# Mutating a helical minibinder against response regulator rcp1

The target is response regulator rcp1 from Bacteria candidate phyla, possibly a single domain of it: MPAKVSRSVDILLVEDNSADIKLIEECFKDLTIKCNINVATDGEQAVDILKRNGTHLNDVRPDVVLLDLKIPKKDGFEVLSEIKSDTSLSGIPVIILSSSSLKNDVDKAYALKANFYITKEMDIENYVQIAKYIEDYWLSKSDKRAV

The starting design is a minibinder of 71 residues: HLSLEEQLEAIEFQEDLLAAQVKGYFILKRLYKESGNKDEEILKMIKKIKKKIKESKKKFYELEKEYKEAQ

Structure prediction before any mutation:
Amino acid sequence: MPAKVSRSVDILLVEDNSADIKLIEECFKDLTIKCNINVATDGEQAVDILKRNGTHLNDVRPDVVLLDLKIPKKDGFEVLSEIKSDTSLSGIPVIILSSSSLKNDVDKAYALKANFYITKEMDIENYVQIAKYIEDYWLSKSDKRAV
Amino acid sequence: HLSLEEQLEAIEFQEDLLAAQVKGYFILKRLYKESGNKDEEILKMIKKIKKKIKESKKKFYELEKEYKEAQ
Repeated sequence: MPAKVSRSVDILLVEDNSADIKLIEECFKDLTIKCNINVATDGEQAVDILKRNGTHLNDVRPDVVLLDLKIPKKDGFEVLSEIKSDTSLSGIPVIILSSSSLKNDVDKAYALKANFYITKEMDIENYVQIAKYIEDYWLSKSDKRAV
Repeated sequence: HLSLEEQLEAIEFQEDLLAAQVKGYFILKRLYKESGNKDEEILKMIKKIKKKIKESKKKFYELEKEYKEAQ
């Protein structure tokens, strides 16, 4: 029987709120797929990880980015723009996590090519649904290769 | 009020929401236990989600009955 076990999904979580980081990590632990979560707590760290700068040379390229818009240093819009303007990174799906439901913020994120925009409401079921969405996406991607 | 297709979509939404709420409840209980049953913010989240689960079960049951009767 050929192996059909998909590899772990590598996730970059860009978030500075430690409570949100903890909740998100716990939601991904209960998935049927294996997830490796690398956390960046500010925008400069996120870009360093993505570009493998400095001490991040051994970091794995993420399969998905979860990006909070309100983070220190480089804000999330700047990080999003850097990802989508770099042809080596622009294929990585970016899911925005934001406390803002303002139409202007949503419109700006999509104009910068965000793949999804999800409003944080500090309710754990939202993080559970994000984790399930990523799992379904990853499994669907793996199934297409196993035809 | 709703078409049959809209009724099915509402049922699927409530089913997915309820499943996520139940999973979130058990994650929060695990985190609360890991805190030594002391983290008051997690306890507030547990109480909130228990109320949401009760409401969602009621909505899901009502929607399912209406769909069954419409057939």

The site spans two stretches of the target. One includes the helical residues K22, L23, E26, C27 and D30, and the other runs from loop residue D123 into the helical I124, E125, V128 and Q129. This surface mixes hydrophobic and mostly acidic polar side chains, and the binder meets it with two helices.

All structures and effects here come from comparing computer predictions, and none is measured. Each round mutates the current lead, which at first is the starting design.

## Round 1: K23D

Binder K23, on helix 1, rests against target D30 and V128. What does reversing its charge with K23D do?

The mutation is predicted to be neutral and is not kept. Binder D23 has no lasting contact with the target, and the binder sits differently. Repulsion from target D30 may favor this other, similarly rated arrangement.

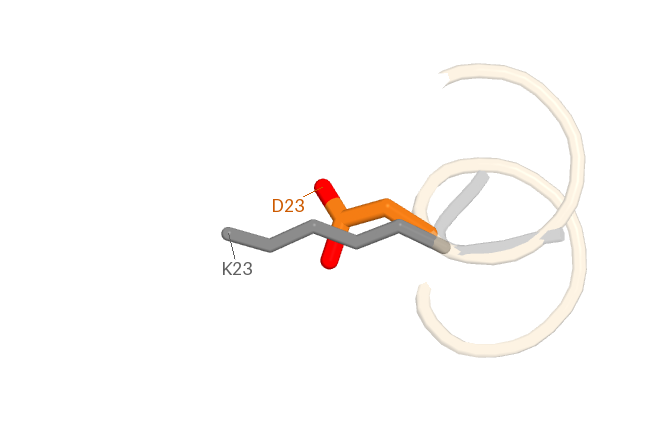
K23D is shown with the old binder overlaid on the new pose, the old side chain in gray and the new in orange; target residues, blue when drawn, are too distant here. Here and below, any dashes link polar atoms that lie close in one sampled model; the description keeps to bonds found in a majority of the models.

## Round 2: Q7M

Binder Q7, early in helix 1, makes no consistent contact with the target. Does the more hydrophobic Q7M matter?

The variant comes out level in the prediction, and the lead is unchanged. Methionine does not engage the target either, which probably explains the result.

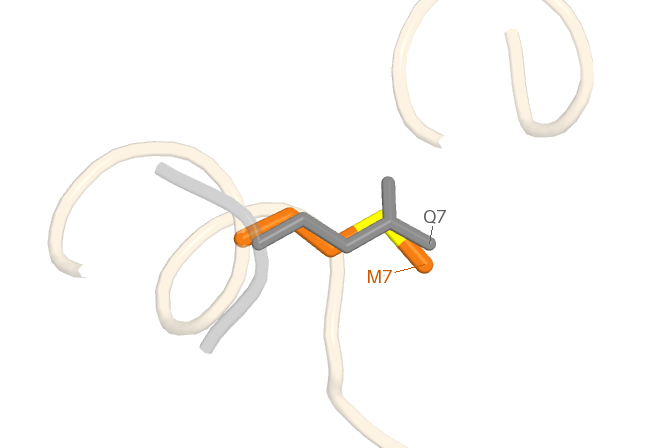
Q7M is shown, with no target residue near enough to draw.

## Round 3: K23D+K54P

Binder K23 touches target D30 and V128, while K54, on helix 2, has no regular partner. How does K23D+K54P fare?

The pair is predicted to be neutral and is set aside. In an altered pose, binder D23 loses the lysine's contacts and P54 lies against target M122. Proline usually strains a helix, but no net cost is apparent here.

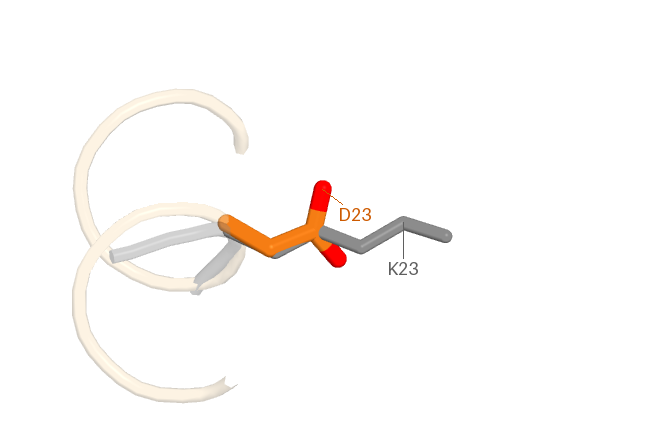
K23D is shown with the old binder superimposed on the new pose and no target residue in drawing range.

## Round 4: L28M+K52R

Binder L28, on helix 1, leans on target I124, and binder K52, on helix 2, forms salt bridges with target D123 and E125. What follows from the conservative pair L28M+K52R?

It comes out behind in the prediction and is dropped. The binder shifts, and neither new residue holds a contact. Losing leucine's fit against target I124 could be responsible, though the mutations are not tested separately.

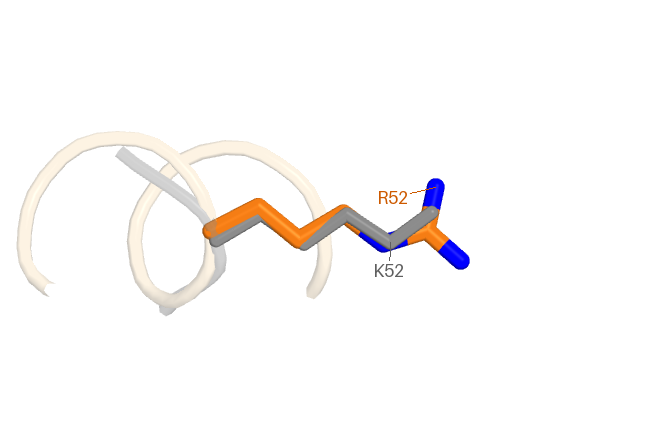
K52R is shown with the old binder overlaid on the new pose and no target residue close enough to draw.

## Round 5: Y61K

Binder Y61, on helix 2, has no stable contact with the target. What happens when Y61K trades its aromatic ring for a positive charge?

The mutation is predicted to be beneficial, and this variant becomes the current lead. Binder K61 makes no stable contact either, so contacts do not explain the gain. Longer-range attraction to the acidic site is one possibility.

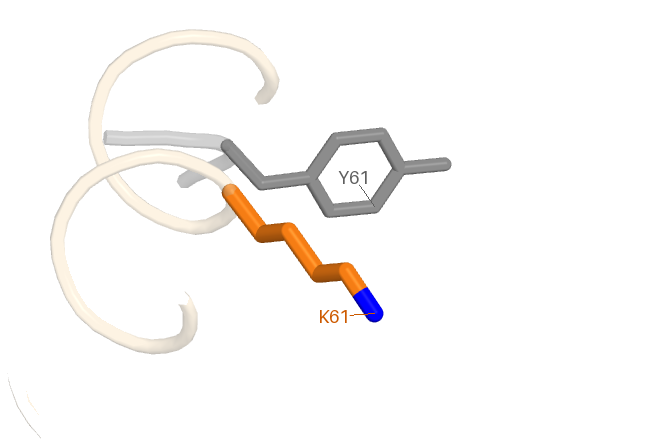
Y61K is shown, with no target residue within drawing distance.

## Round 6: A20Q

Binder A20, on helix 1, nestles against target E125, V128 and Q129. What is the effect of the longer, polar side chain of A20Q?

The variant falls far behind in the prediction and is discarded. It cannot be placed reliably on the target. Alanine probably occupies a space too tight for glutamine.

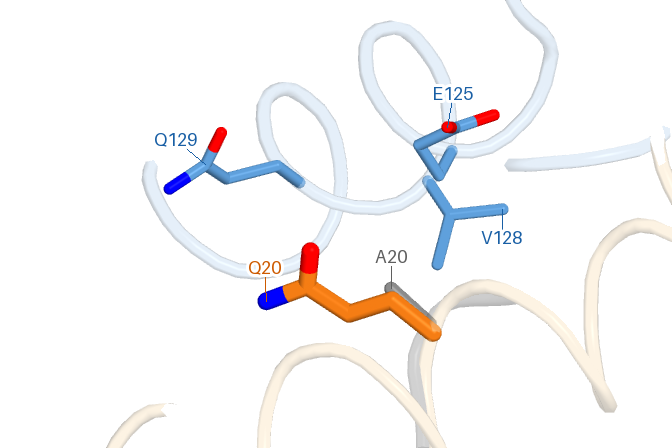
A20Q is shown with target E125, V128 and Q129.

## Round 7: L28K

Binder L28 makes a hydrophobic contact with target I124. How does the design respond to L28K?

The change is predicted to be deleterious, so leucine stays. The pose changes, and binder K28 finds no steady partner. A charged tip is presumably a poor substitute for leucine beside a nonpolar isoleucine.

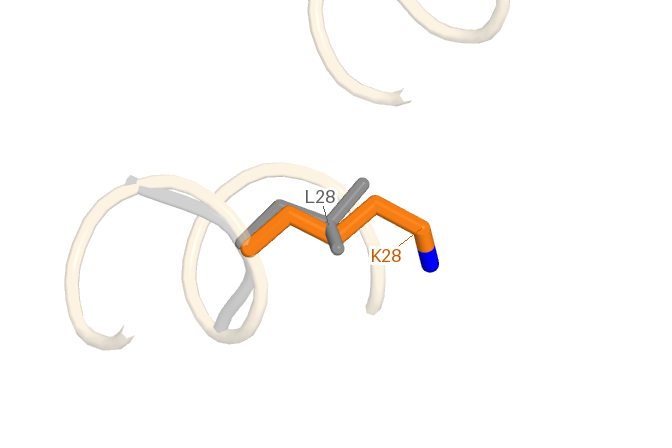
L28K is shown with the old binder laid over the new pose and no target residue near enough to include.

## Round 8: I27H+L31W

On helix 1, binder I27 touches target E26, C27 and I124, and binder L31 touches target K22 and E26. What do the rings introduced by I27H+L31W do?

Together they are predicted to be strongly deleterious and are not kept. No dependable pose emerges. Histidine may be too polar for its patch, or tryptophan too bulky, and either could account for the loss.

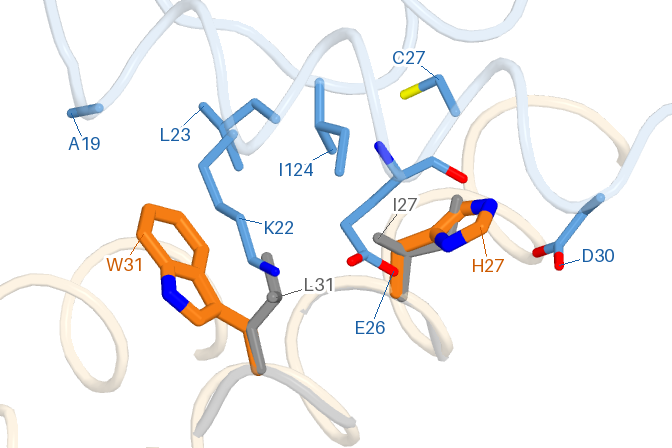
I27H+L31W is shown with the variant placed on the earlier design's pose, beside target A19, K22, L23, E26, C27, D30 and I124.

## Round 9: V22I+K23T

Binder V22, on helix 1, has no persistent target contact, while its neighbor K23 meets target D30 and V128. Where does V22I+K23T leave the design?

It finishes about even in the prediction, and the lead stands. Binder I22 remains unengaged, and T23 keeps the contact with target V128 but not D30. Together with K23D, this suggests that lysine is not essential here.

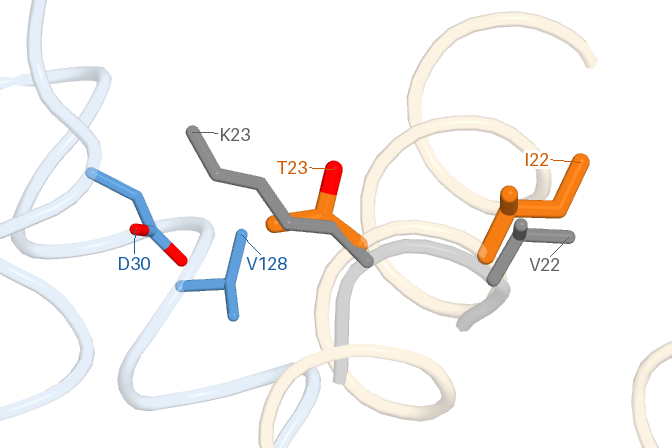
V22I+K23T is shown with target D30 and V128.

## Round 10: L31M+K52R

Binder L31 lies against target K22 and E26, and binder K52 pairs with target D123 and E125. What comes of L31M+K52R?

The pair comes out ahead in the prediction and joins Y61K in the current lead. Binder M31 retains leucine's contacts and also reaches target L23. Binder R52 preserves the salt bridges and now presses against target D123 as well.

Elsewhere, binder Q21 gains a hydrogen bond to target E125, and binder R30 gains one to the backbone of target E26, while binder K48 loses its salt bridge to target D123. Flexible methionine and arginine's broad charged group may each fit better, but neither can be credited alone. K52R also appears in the losing pair of round 4, so its companion mutation seems to matter.

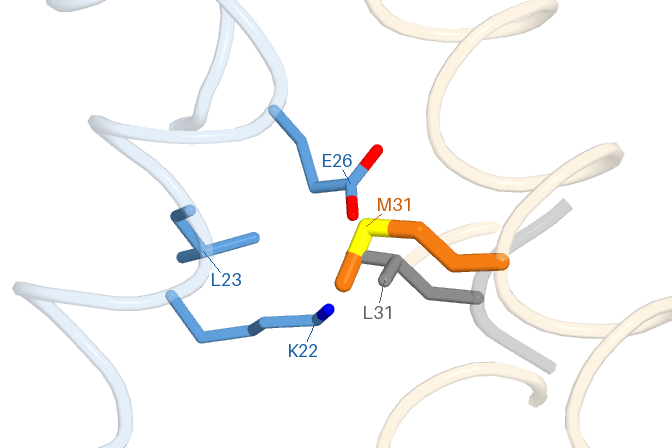
L31M is shown with target K22, L23 and E26.

## Round 11: Q21N

Binder Q21, on helix 1, touches target E125 and hydrogen-bonds to it. What happens when Q21N shortens the side chain by one carbon?

The variant comes out far behind in the prediction and is rejected. Binder N21 still touches target E125 but loses the hydrogen bond, while the salt bridge from binder K48 to target D123 returns. The shorter amide probably cannot reach a good bonding position.

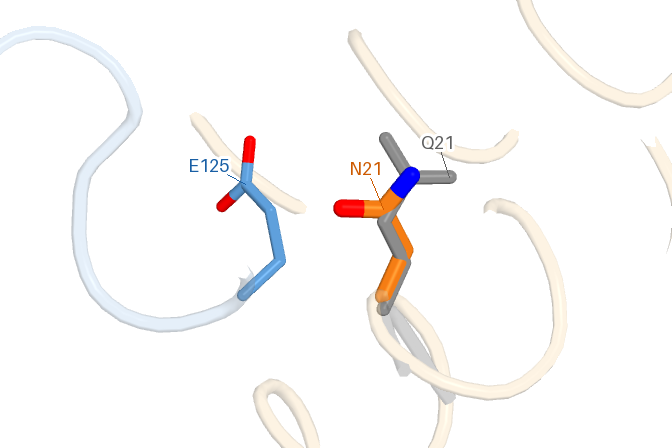
Q21N is shown with target E125.

## Round 12: L28E

Binder L28 still sits against target I124. What does a negative charge, L28E, do here?

It is predicted to be highly deleterious, and the lead is retained. The binder moves, leaving its E28 without a lasting contact. Methionine, lysine and glutamate all lose this contact, which points to leucine's shape as well as its hydrophobicity. Repulsion from the acidic site may add to glutamate's cost.

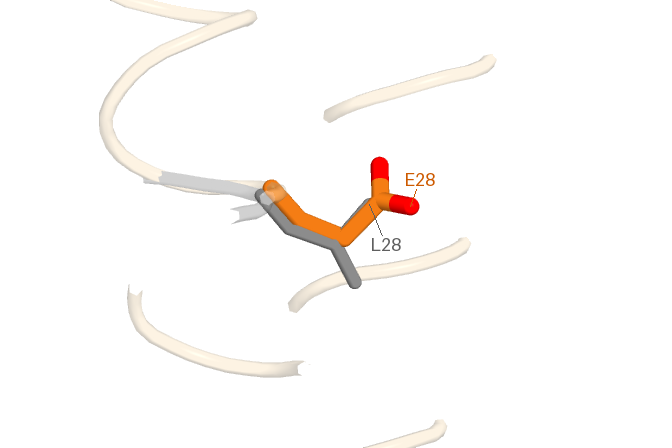
L28E is shown with the old binder superimposed on the new pose and no target residue close enough to appear.

## Round 13: I49Y

Binder I49, on helix 2, only grazes target I124 and E125. How does the larger side chain of I49Y perform?

The prediction puts it far behind, and it is not adopted. Tyrosine lies against target I124 and E125 and hydrogen-bonds to D123, E125 and the backbone of I124. Binder K48 also regains its salt bridge to target D123.

However, binder Q21 loses its hydrogen bond to target E125, binder M45 leaves target L23, and binder R52 loses its close packing with target D123. The ring seems to win its contacts by disturbing more valuable ones.

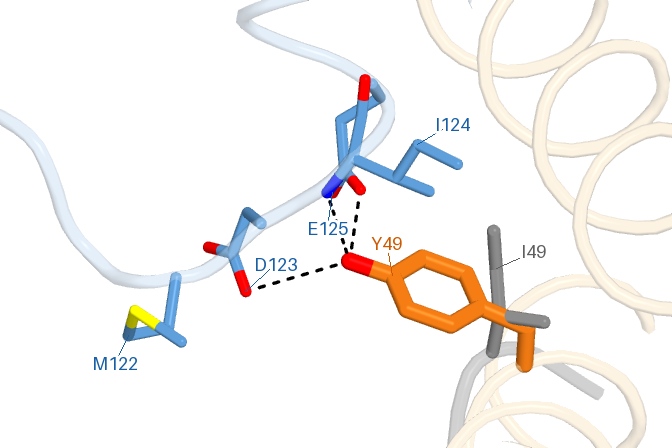
I49Y is shown with target M122, D123, I124 and E125.

## Round 14: A20G+E34T

Binder A20 contacts target E125, V128 and Q129, while binder E34, also on helix 1, sits near the like-charged target E26. What is the net effect of A20G+E34T?

The combination is predicted to be deleterious and is dropped. Binder G20 merely brushes target E125 and V128, and binder T34 has no regular contact. Lost packing and glycine's weak helix preference probably outweigh any relief of repulsion.

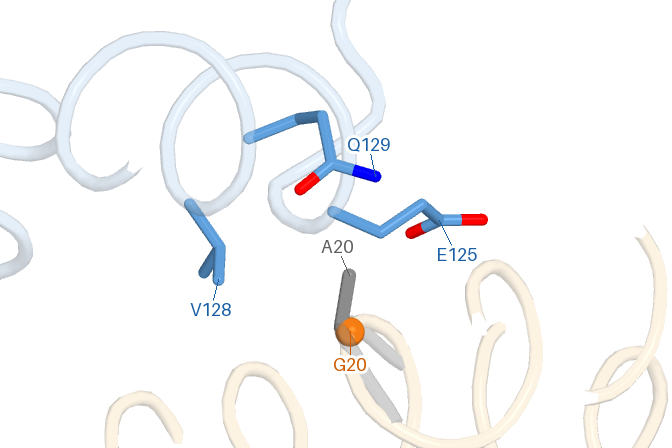
A20G is shown with target E125, V128 and Q129.

## Round 15: Q21K+R52N

Binder Q21 hydrogen-bonds to target E125, and binder R52 forms salt bridges with target D123 and E125. What if Q21K+R52N moves the positive charge from helix 2 to helix 1?

This variant comes out behind in the prediction, leaving the lead in place. Binder K21 touches target E125 with neither a hydrogen bond nor a salt bridge, and binder N52 scarcely reaches D123 and E125. The restored salt bridge between binder K48 and target D123 apparently cannot make up for these losses.

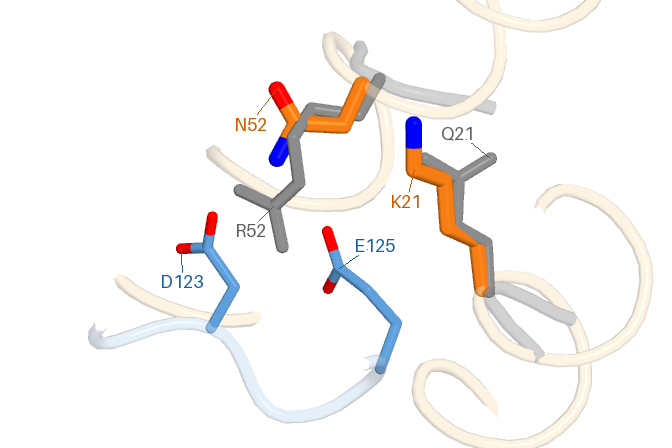
Q21K+R52N is shown with target D123 and E125.

## Round 16: L17I+A20G

Binder L17, on helix 1, lightly touches target E125 and Q129, and binder A20 sits against both of these and V128. How does L17I+A20G compare with the current lead?

It trails in the prediction and is not kept. Binder I17 has no steady contact, G20 only skims target E125 and V128, and binder Q21 loses its hydrogen bond. Both pairs containing A20G fall behind, which implicates glycine without isolating it.

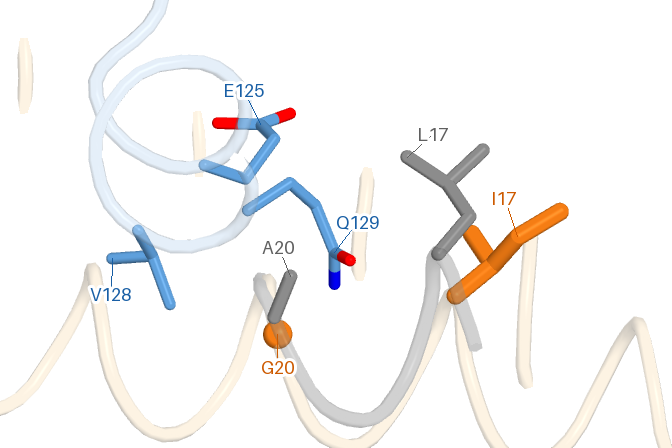
L17I+A20G is shown with target E125, V128 and Q129.

## Round 17: A20V+I49K

Binder A20 is tucked against target E125, V128 and Q129, and binder I49 just reaches target I124 and E125. What results from A20V+I49K?

The pair is predicted to be severely deleterious and is discarded. No trustworthy placement of the binder is found. Crowding by branched valine would agree with A20Q, although the lysine may contribute.

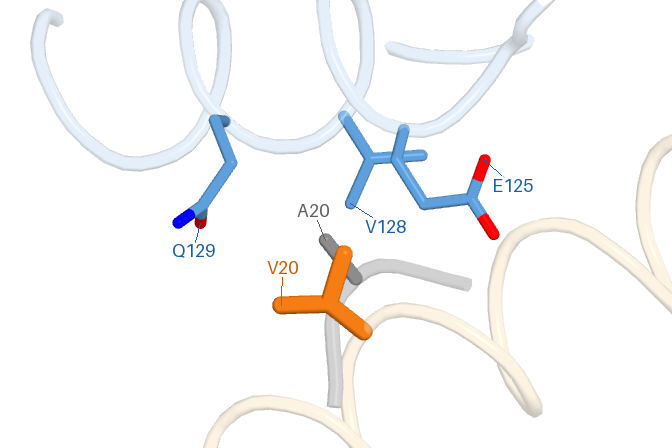
A20V is shown with target E125, V128 and Q129.

## Round 18: Q21H

Binder Q21 rests on target E125 and donates a hydrogen bond to it. What does Q21H, another potential donor, do?

Histidine comes out behind in the prediction, so glutamine stays. Binder H21 keeps both interactions, and binder I49 now packs against target E125, so the contacts do not explain the loss. The geometry of the hydrogen bond may matter as well as its presence.

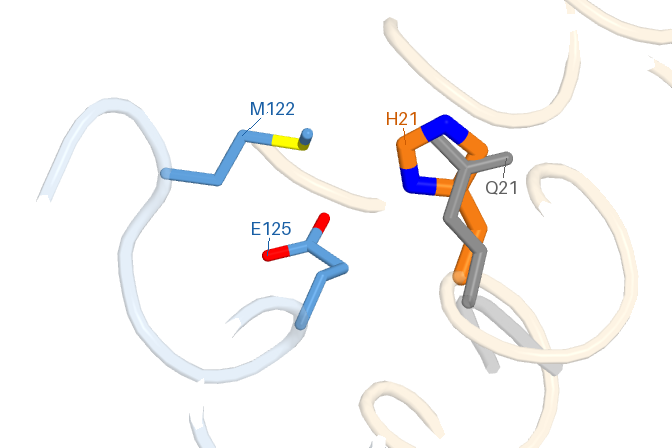
Q21H is shown with target M122 and E125.

## Round 19: A20L+R30S

Binder A20 meets target E125, V128 and Q129. Binder R30, on helix 1, forms salt bridges with target E26 and D30 and hydrogen-bonds to the E26 backbone. How does A20L+R30S turn out?

It lands far behind in the prediction and is not carried forward. The binder has no reliable pose. Leucine may overfill alanine's space, and serine cannot replace arginine's reach or charge, but their shares of the loss are unknown.

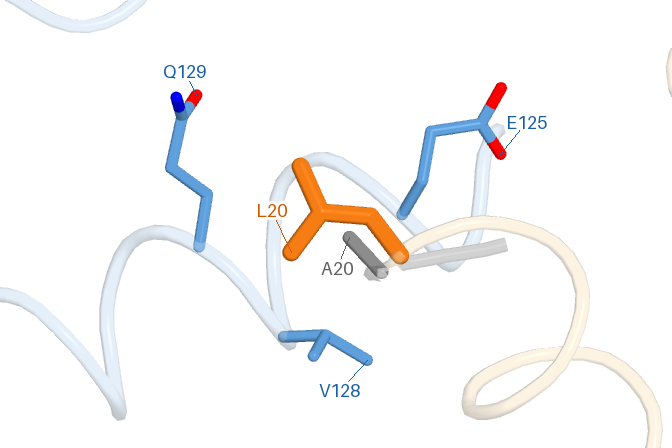
A20L is shown with target E125, V128 and Q129.

## The final design and what the target wants

The best design is the lead from round 10, which carries L31M+K52R+Y61K and comes out far ahead of the start in the prediction: HLSLEEQLEAIEFQEDLLAAQVKGYFILKRMYKESGNKDEEILKMIKKIKKRIKESKKKFKELEKEYKEAQ

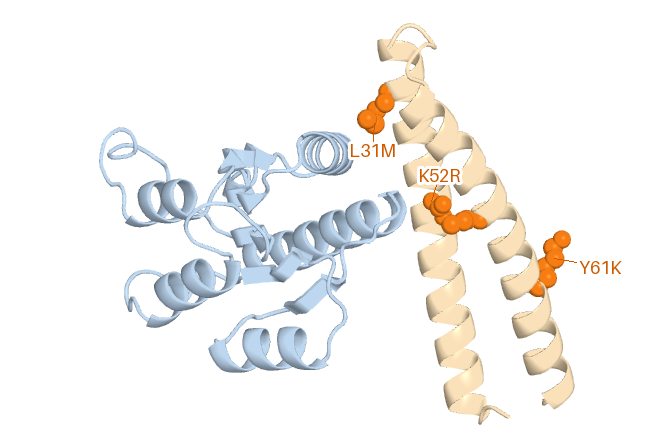
The whole final complex is shown with the target in pale blue, the binder in pale orange and the side chains that differ from the start as orange spheres.

The final interface is confidently predicted, and helix 1 carries most of it. The predictions favor alanine at binder position 20, against target E125, V128 and Q129, and glutamine at 21 to hydrogen-bond with E125. They favor hydrophobic residues further along: binder I27 against target C27 and I124, binder L28 against I124, and binder M31 against target K22, L23 and E26. From helix 2, binder M45 also meets target L23, though it is never varied.

The favored design answers the target's acids with arginines, binder R30 for target E26 and D30 and binder R52 for target D123 and E125. The evidence for binder positions 27, 30, 31 and 52 comes only from paired mutations. Lysine is favored at binder position 61 despite having no steady contact, while positions 7, 22 and 23 tolerate the changes tried.

The predictions argue against larger side chains and probably glycine at binder position 20, asparagine or histidine at 21, a charge at 28, and tyrosine at 49. Overall, they favor a close fit that keeps the existing packing and the hydrogen bond to target E125 over new contacts that displace them.